# Mutating a nanobody against an anti-sigma factor antagonist

The target was an anti-sigma factor antagonist from Alphaproteobacteria.

Target sequence: MNHNKRFSMKYAIDSTPEKIYITIEGRLTYTDYNTFNYITNAIGEYDNQQCVIDLAEVDFIDSAGLGMLLLARDKVSKNKGQIIIKSPQGQVNKMLELSKFDTIFLIER

Starting nanobody, numbered sequentially along the chain: QVQLQESGGGLVQPGGSLRLSCAASGDVSRILQMGWYRQSPGKQRELVATIGRKGNTKHVYSVKGRFTISRENAKNAWYLQMNSLKPEDTGVYYCHALINREGESWGQGTQVTVSS

Here is the predicted structure of the unmutated complex.
Amino acid sequence: MNHNKRFSMKYAIDSTPEKIYITIEGRLTYTDYNTFNYITNAIGEYDNQQCVIDLAEVDFIDSAGLGMLLLARDKVSKNKGQIIIKSPQGQVNKMLELSKFDTIFLIER
Amino acid sequence: QVQLQESGGGLVQPGGSLRLSCAASGDVSRILQMGWYRQSPGKQRELVATIGRKGNTKHVYSVKGRFTISRENAKNAWYLQMNSLKPEDTGVYYCHALINREGESWGQGTQVTVSS
Repeated sequence: MNHNKRFSMKYAIDSTPEKIYITIEGRLTYTDYNTFNYITNAIGEYDNQQCVIDLAEVDFIDSAGLGMLLLARDKVSKNKGQIIIKSPQGQVNKMLELSKFDTIFLIER
Repeated sequence: QVQLQESGGGLVQPGGSLRLSCAASGDVSRILQMGWYRQSPGKQRELVATIGRKGNTKHVYSVKGRFTISRENAKNAWYLQMNSLKPEDTGVYYCHALINREGESWGQGTQVTVSS
């Protein structure tokens, strides 16, 4: 990524063999697909690894962003891990509720 | 901190081969994922290939079957074997690392020129 890109997803990763904790800030939309896919390639390196995607600092998600979360779940499930979506706020939480994500993710509010 | 140093670029004819090397030093145990990117003149830097801690690799479509990312754990070194080179592969190639709790690190780049 370079400094001239307009509003892009920001992230931080804290990974151990037991748990990968991904913090996302800003927006999670179609324009963030390459960045999100790149960082989630680190998911699934360990069997039974828990994956937390912390959305507390995300202020907007679109349908492509929802699809990205589903792809992350698929990567975690290949290695028998568990995915947790943490602290969705505002519009992001509403999108998850409308899309019935509680039926397919553990969401910790 | 992780420092990255590339080598192995050069001038090669179409159909030829090059092997790029990336040596890592510093907190190498914190590397979550290594990648090779390339940048053609006037274009944005683009991903070419990645390799994870367990050795799982991914390559972009345009280089599948021709390029192979690999690593040598004993040397903290990563490689991009580039076969069947085409003029469109010309560019500056960068080694890149995703670093646990720290973001990312980049090498300075090595020029690859594919020309008659």

All structures and outcomes here came from computer prediction, and none was measured in an assay.

## 1. L98I, N100E, E102Q

The starting nanobody was the first template. In its CDR3, Leu98 rested against target Tyr11, Ile13 and Tyr38, Asn100 hydrogen-bonded to the backbone of target Ser15, and Glu102 made no consistent contact. The mutant underperformed in silico and could not be placed reliably. Isoleucine's branching may have fitted poorly, or Glu100 may have been repelled by target Asp14.

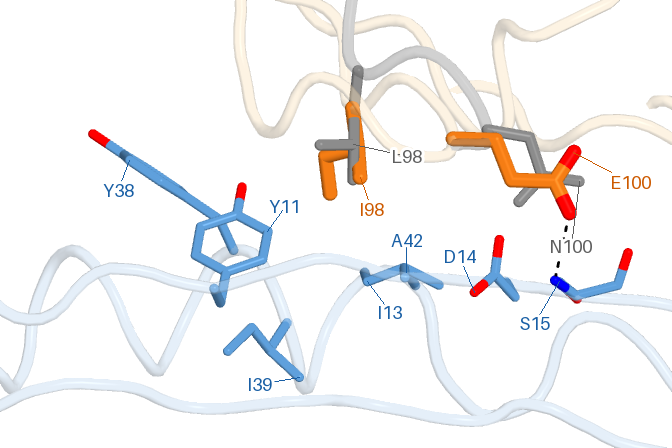
L98I and N100E near target Tyr11, Ile13, Ser15 and Tyr38, with old side chains gray, new ones orange and target residues blue. Only one of the repeated predictions is pictured each time, with dashes for its possible hydrogen bonds; the text counts only contacts that most of the models share.

## 2. R53Y, N56G

In CDR2, Arg53 hydrogen-bonded to target Tyr46 and, through its backbone, to Glu45, which the binder's Asn56 only grazed. Predicted binding was much weaker, and the pose was uncertain. Losing a positive charge beside an acidic target loop was a plausible cause, though neither mutation was tested alone.

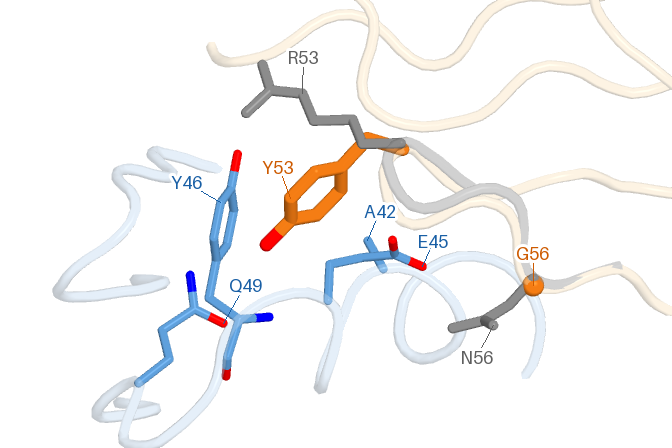
R53Y and N56G overlaid on the template's pose, near target Glu45 and Tyr46.

## 3. A97F, L98S, N100L

The binder's Ala97 brushed target Tyr38, beside Leu98's hydrophobic contacts and Asn100's bond to target Ser15. This CDR3 mutant underperformed badly in silico, with no dependable binding geometry. Serine would supply little nonpolar surface, leucine has no side-chain hydrogen bond to offer, and phenylalanine may have crowded the loop.

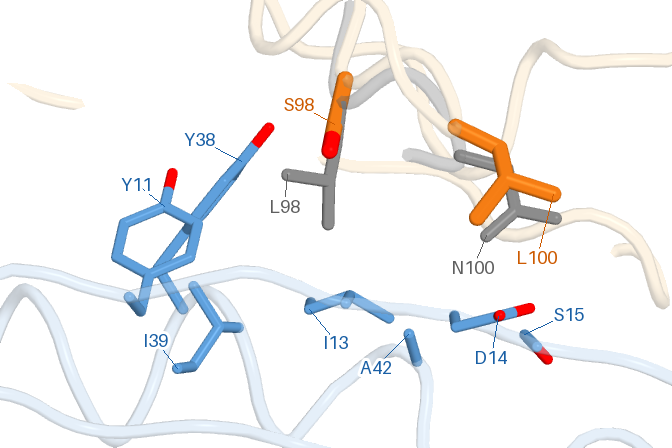
L98S and N100L overlaid on the template's pose, near target Tyr11, Ile13, Ser15 and Tyr38.

## 4. G52N, K54S, N100G

In CDR2, Gly52 lay at the edge of target Glu45, while Lys54 leaned on that residue and hydrogen-bonded to it. CDR3's Asn100 held target Ser15. The mutant was predicted to bind far more weakly. Its placement was unresolved, perhaps because both loops lost a contacting side chain at once.

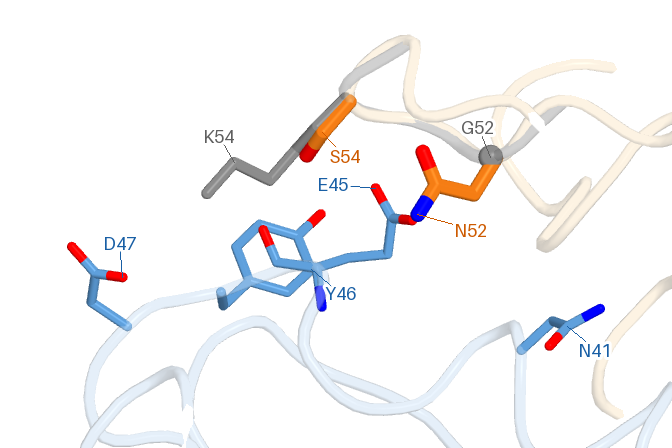
K54S and G52N overlaid on the template's pose, near target Glu45, Tyr46 and Asp47.

## 5. K54V

This mutation changed only the binder's Lys54, with its backbone and side-chain bonds to target Glu45. In silico, the mutant underperformed by a wide margin and had no trustworthy pose. Valine is short, branched and uncharged, so the acidic loop probably favored lysine's reach and charge, which serine had also lacked.

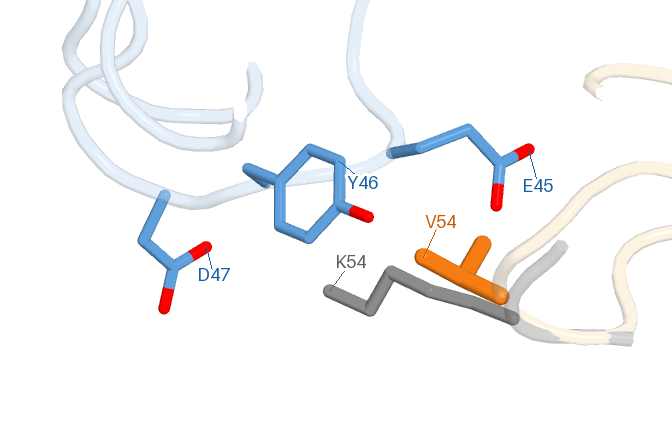
K54V overlaid on the template's pose, near target Glu45, Tyr46 and Asp47.

## 6. T50N, N100P

CDR2's Thr50 sat against Tyr38 on a target helix, and CDR3's Asn100 bonded to Ser15 on a target strand. Much weaker binding was predicted, with no settled orientation. Asparagine lacks threonine's methyl group, while proline restricts the backbone and cannot donate a hydrogen bond. Either could have mattered.

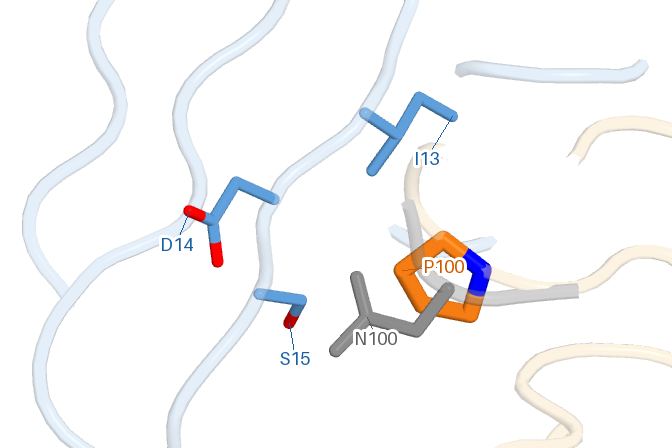
N100P overlaid on the template's pose, near target Ile13, Asp14 and Ser15.

## 7. N56Y

The binder's Asn56, in CDR2, had only marginal contact with target Glu45. The tyrosine mutant underperformed in silico, and its position on the target was unclear. So slight an original contact did not explain the loss, although a bulky ring might have hindered the loop's approach.

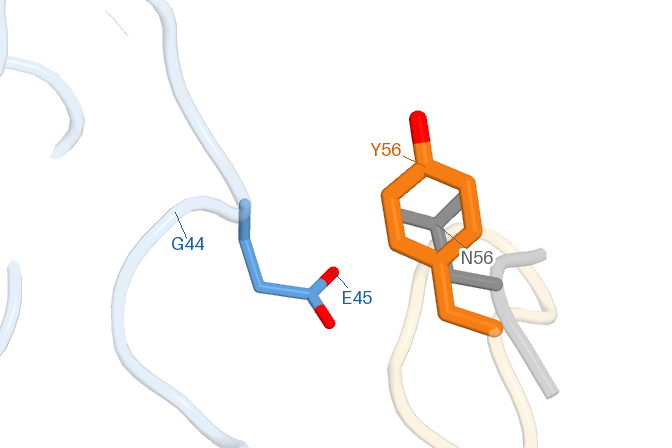
N56Y near target Gly44 and Glu45.

## 8. G55L, L98T, E104R

CDR2's Gly55 skimmed target Glu45. In CDR3, Leu98 lay among target Tyr11, Ile13 and Tyr38, and Glu104 lightly touched Tyr11. The mutant was predicted to bind more weakly, and no reliable arrangement emerged. Smaller, more polar Thr98 was a reasonable suspect, but the other mutations could not be excluded.

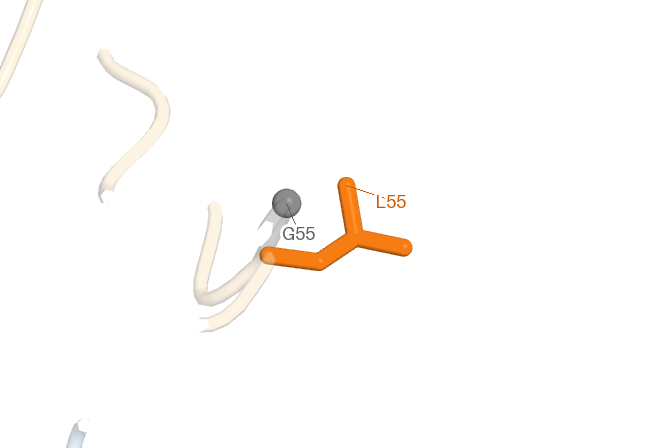
G55L overlaid on the template's pose, with no target residue close enough to be drawn.

## 9. Q33L, T57S, H96V

CDR1's Gln33 and CDR3's His96 both pressed against target Tyr38, with hydrogen bonds to its backbone and side chain respectively. CDR2's Thr57 had no regular partner. The mutant strongly outperformed the template in silico and replaced it.

The binder's Leu33 now contacted target Tyr38, Asn41 and Ala42, Val96 nestled against Tyr38, and both hydrogen-bonded to that tyrosine through their backbones. Ser57 stayed free. Framework residues Tyr37 and Leu47 gained hydrogen bonds to target Asn34, as did the binder's Thr50 to target Asn41. Nonpolar side chains around the aromatic ring probably let the helix sit more snugly, though this mutant could not apportion credit.

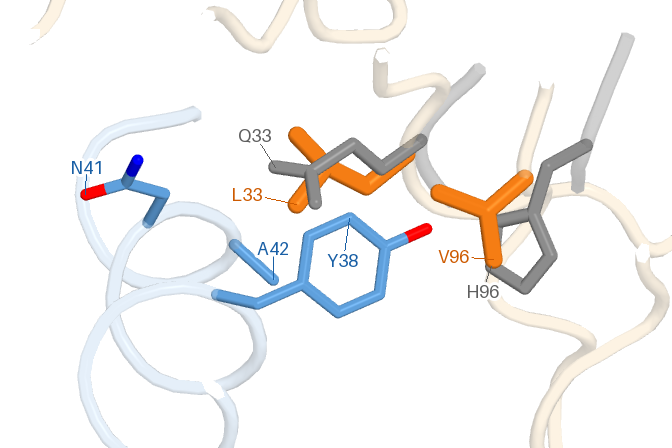
Q33L and H96V near target Tyr38, Asn41 and Ala42.

## 10. L98R

In the new template, Leu98 still touched target Tyr11, Ile13 and Tyr38, and its backbone also bonded to Tyr38. With arginine there, predicted binding weakened sharply and the pose became doubtful. This lone mutation suggested that the hydrophobic patch tolerated a long, charged side chain poorly.

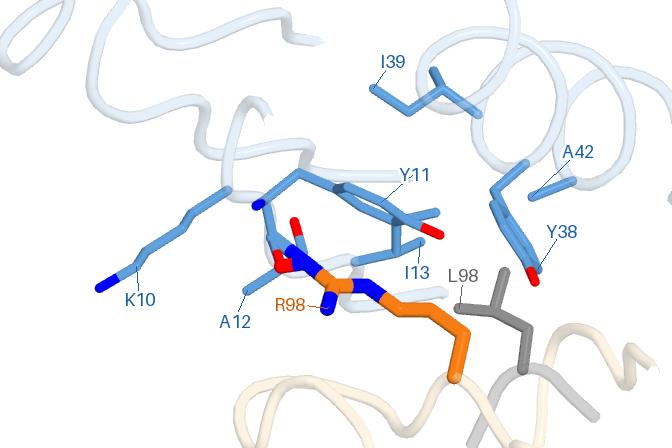
L98R near target Tyr11, Ile13, Tyr38 and Ile39.

## 11. K58I, L98R, R101E

Alongside L98R, this mutant changed CDR2's Lys58, which rested on target Asn41, and CDR3's Arg101, which paired backbones with target Ile13 and formed a salt bridge with Asp14. It underperformed severely in silico and could not be positioned with confidence. Glu101 would be expected to repel target Asp14, but L98R alone had already caused a large loss.

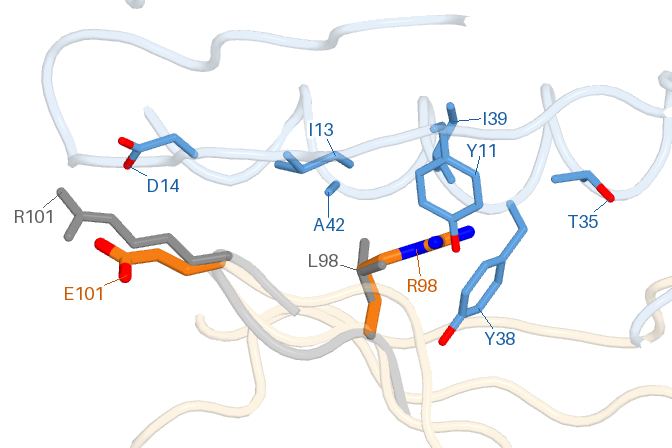
L98R and R101E overlaid on the template's pose, near target Ile13, Asp14 and Tyr38.

## 12. G35S

CDR1's Gly35 made only glancing contact with target Tyr38. The mutant was predicted to bind more weakly. Ser35 touched the tyrosine just as lightly, but the framework lost its hydrogen bonds to target Asn34, and Leu47 lost contact with target Tyr38. New bonds from the binder's Lys54 to target Asp47 and Lys58 to target Asn41 did not compensate. Even a small side chain may have nudged the helix away.

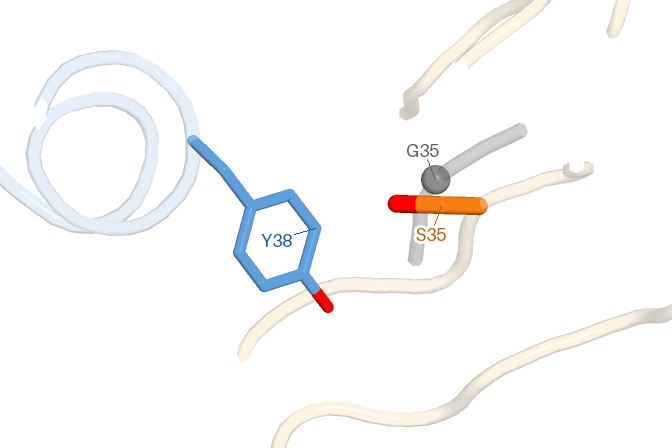
G35S beside target Tyr38.

## 13. G52H, L98M

CDR2's Gly52 just reached target Glu45, while CDR3's Leu98 occupied the hydrophobic patch. The mutant greatly underperformed in silico, leaving its contacts uncertain. Methionine is nonpolar but more flexible than leucine and may have fitted less well. Alternatively, histidine may have crowded CDR2.

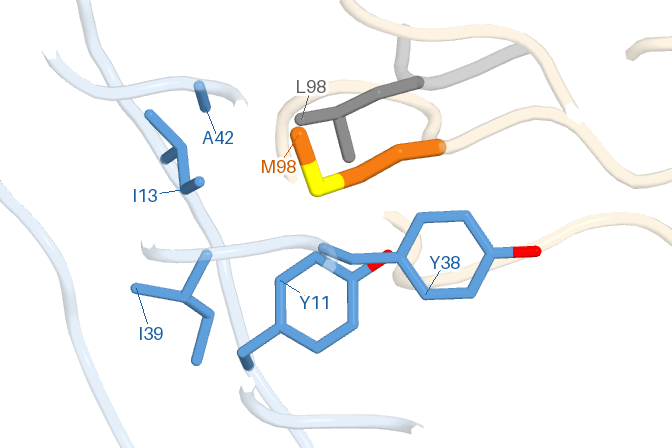
L98M near target Tyr11, Ile13, Tyr38 and Ile39.

## 14. V96H

This mutation restored the starting residue in place of the binder's Val96, which touched target Tyr38 and bonded to it through the backbone. Weaker binding was predicted. His96 again contacted and hydrogen-bonded to Tyr38, and the binder's Lys54 gained bonds to target Asp47 and Asn79. However, the framework bonds to target Asn34 disappeared, as did Leu33's contact with target Ala42. The reversal showed that valine contributed to mutant 9's gain, probably by leaving the helix room to settle.

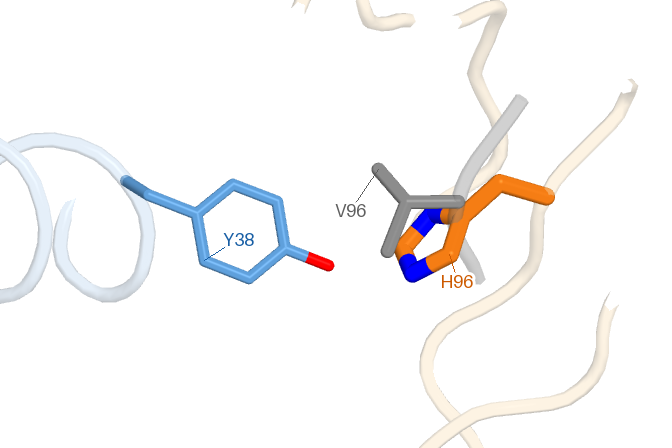
V96H beside target Tyr38.

## 15. L32Y, T50I, L98I

CDR1's Leu32 lay against target Ser15. The binder's Thr50 touched target Tyr38 and hydrogen-bonded to Asn41, and Leu98 sat in the hydrophobic patch. Predicted binding was far weaker, with no credible pose. Ile50 lacked threonine's hydroxyl, while Tyr32 and Ile98 changed the surface's shape, so several causes were possible.

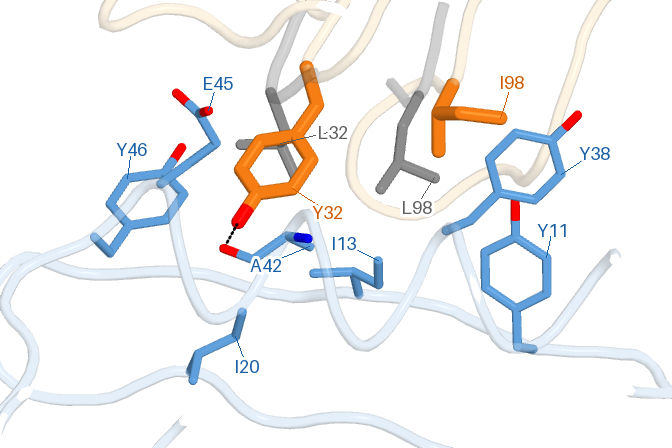
L98I and L32Y near target Tyr11, Ile13, Tyr38 and Tyr46.

## 16. L32P, L33E, G35A

All three mutations fell in CDR1, where Leu32 met target Ser15, Leu33 covered target Tyr38, Asn41 and Ala42, and Gly35 grazed Tyr38. The mutant underperformed heavily in silico and had no well-defined placement. Burying glutamate against the helix was probably costly, proline could have distorted the loop, and alanine added bulk where serine had been unfavorable.

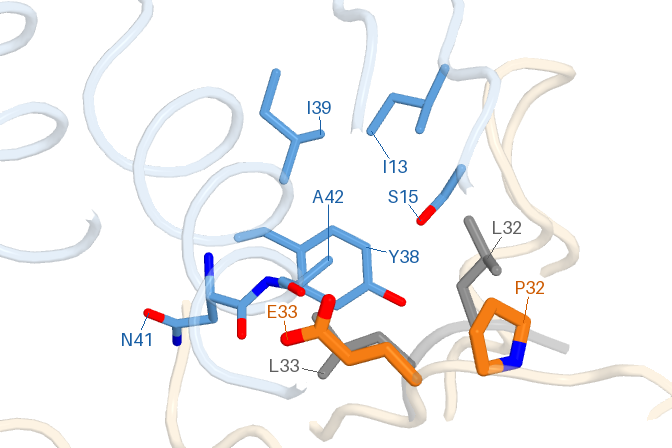
L33E and L32P overlaid on the template's pose, near target Ser15, Tyr38, Asn41 and Ala42.

## 17. G55R

CDR2's Gly55 had no lasting contact with the target in this template. The arginine mutant was predicted to bind more tightly and became the template.

The binder's Arg55 formed a salt bridge with target Asp47, hydrogen-bonded to Asn79 and the Gly44 backbone, and lay against Glu45 and Tyr46. Its own backbone also bonded to target Glu45. Elsewhere, the binder's His59 and Tyr61 engaged target Asn41 and Leu47 met target Asn34, while Leu33, Thr50 and Lys54 gave up some contact. Arginine's length and charge probably suited the acidic loop, offering bonds that mutant 8's leucine side chain could not.

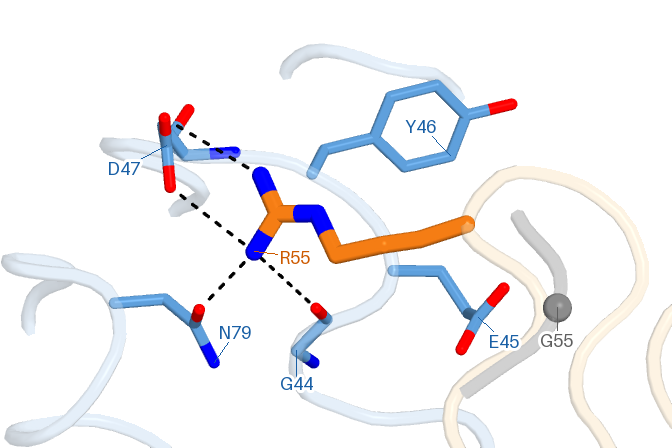
G55R near target Gly44, Glu45, Tyr46, Asp47 and Asn79, with the old binder overlaid on the new pose.

## 18. N56G, E102R

Neither CDR2's Asn56 nor CDR3's Glu102 consistently touched the target. The mutant outperformed the template in silico, and both mutations were kept. The binder's Gly56 and neighboring Ser57 now hydrogen-bonded to target Glu45 through their backbones, while Arg102 found no partner.

Glycine may have let the loop wrap around that glutamate, and Arg102 may have helped through overall charge, but their effects were not separated. N56G had also appeared in the much poorer mutant 2, so any benefit apparently depended on its surroundings.

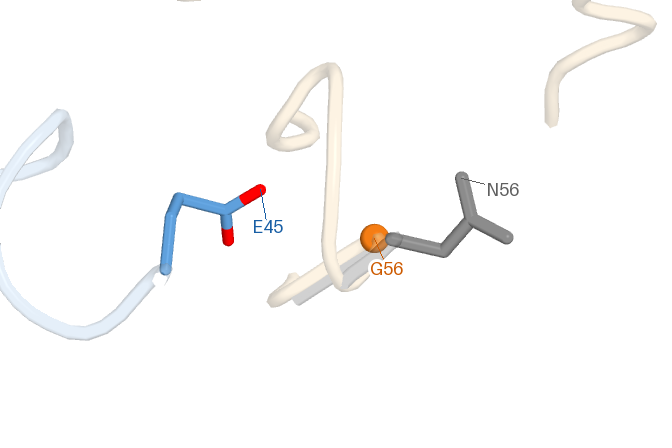
N56G beside target Glu45.

## What the predictions favored

The best design was mutant 18, carrying Q33L, G55R, N56G, T57S, H96V and E102R. It had a confidently modelled interface and was predicted to bind far more tightly than the starting nanobody.

Final sequence: QVQLQESGGGLVQPGGSLRLSCAASGDVSRILLMGWYRQSPGKQRELVATIGRKRGSKHVYSVKGRFTISRENAKNAWYLQMNSLKPEDTGVYYCVALINRRGESWGQGTQVTVSS

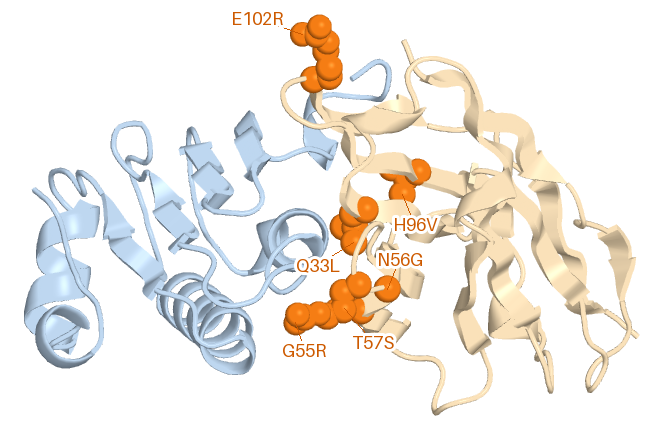
The final complex, with the target pale blue, the binder pale orange and side chains that differ from the start as orange spheres.

Around target Tyr38, the predictions favored modestly sized nonpolar side chains on the binder: Leu33, Val96 and Leu98, the last also reaching target Tyr11, Ile13 and Ile39. Every mutant replacing Leu98 underperformed, although only arginine was tested alone. Leaving Gly35 without a side chain seemed to let the framework meet target Asn34, while the hydroxyls of Thr50 and Tyr61 suited target Asn41.

At the target's Glu45–Asp47 loop, the predictions favored long, positive side chains, most clearly the binder's Lys54 and Arg55, with the CDR2 backbone from Arg53 to Ser57 bonding to target Glu45. Along the target strand, the binder retained Asn100 for Ser15 and Arg101 for Ile13 and Asp14, though neither was tested in isolation.

The clearest things to avoid in the binder were arginine at 98, valine at 54, and added bulk at 35, 56 or 96.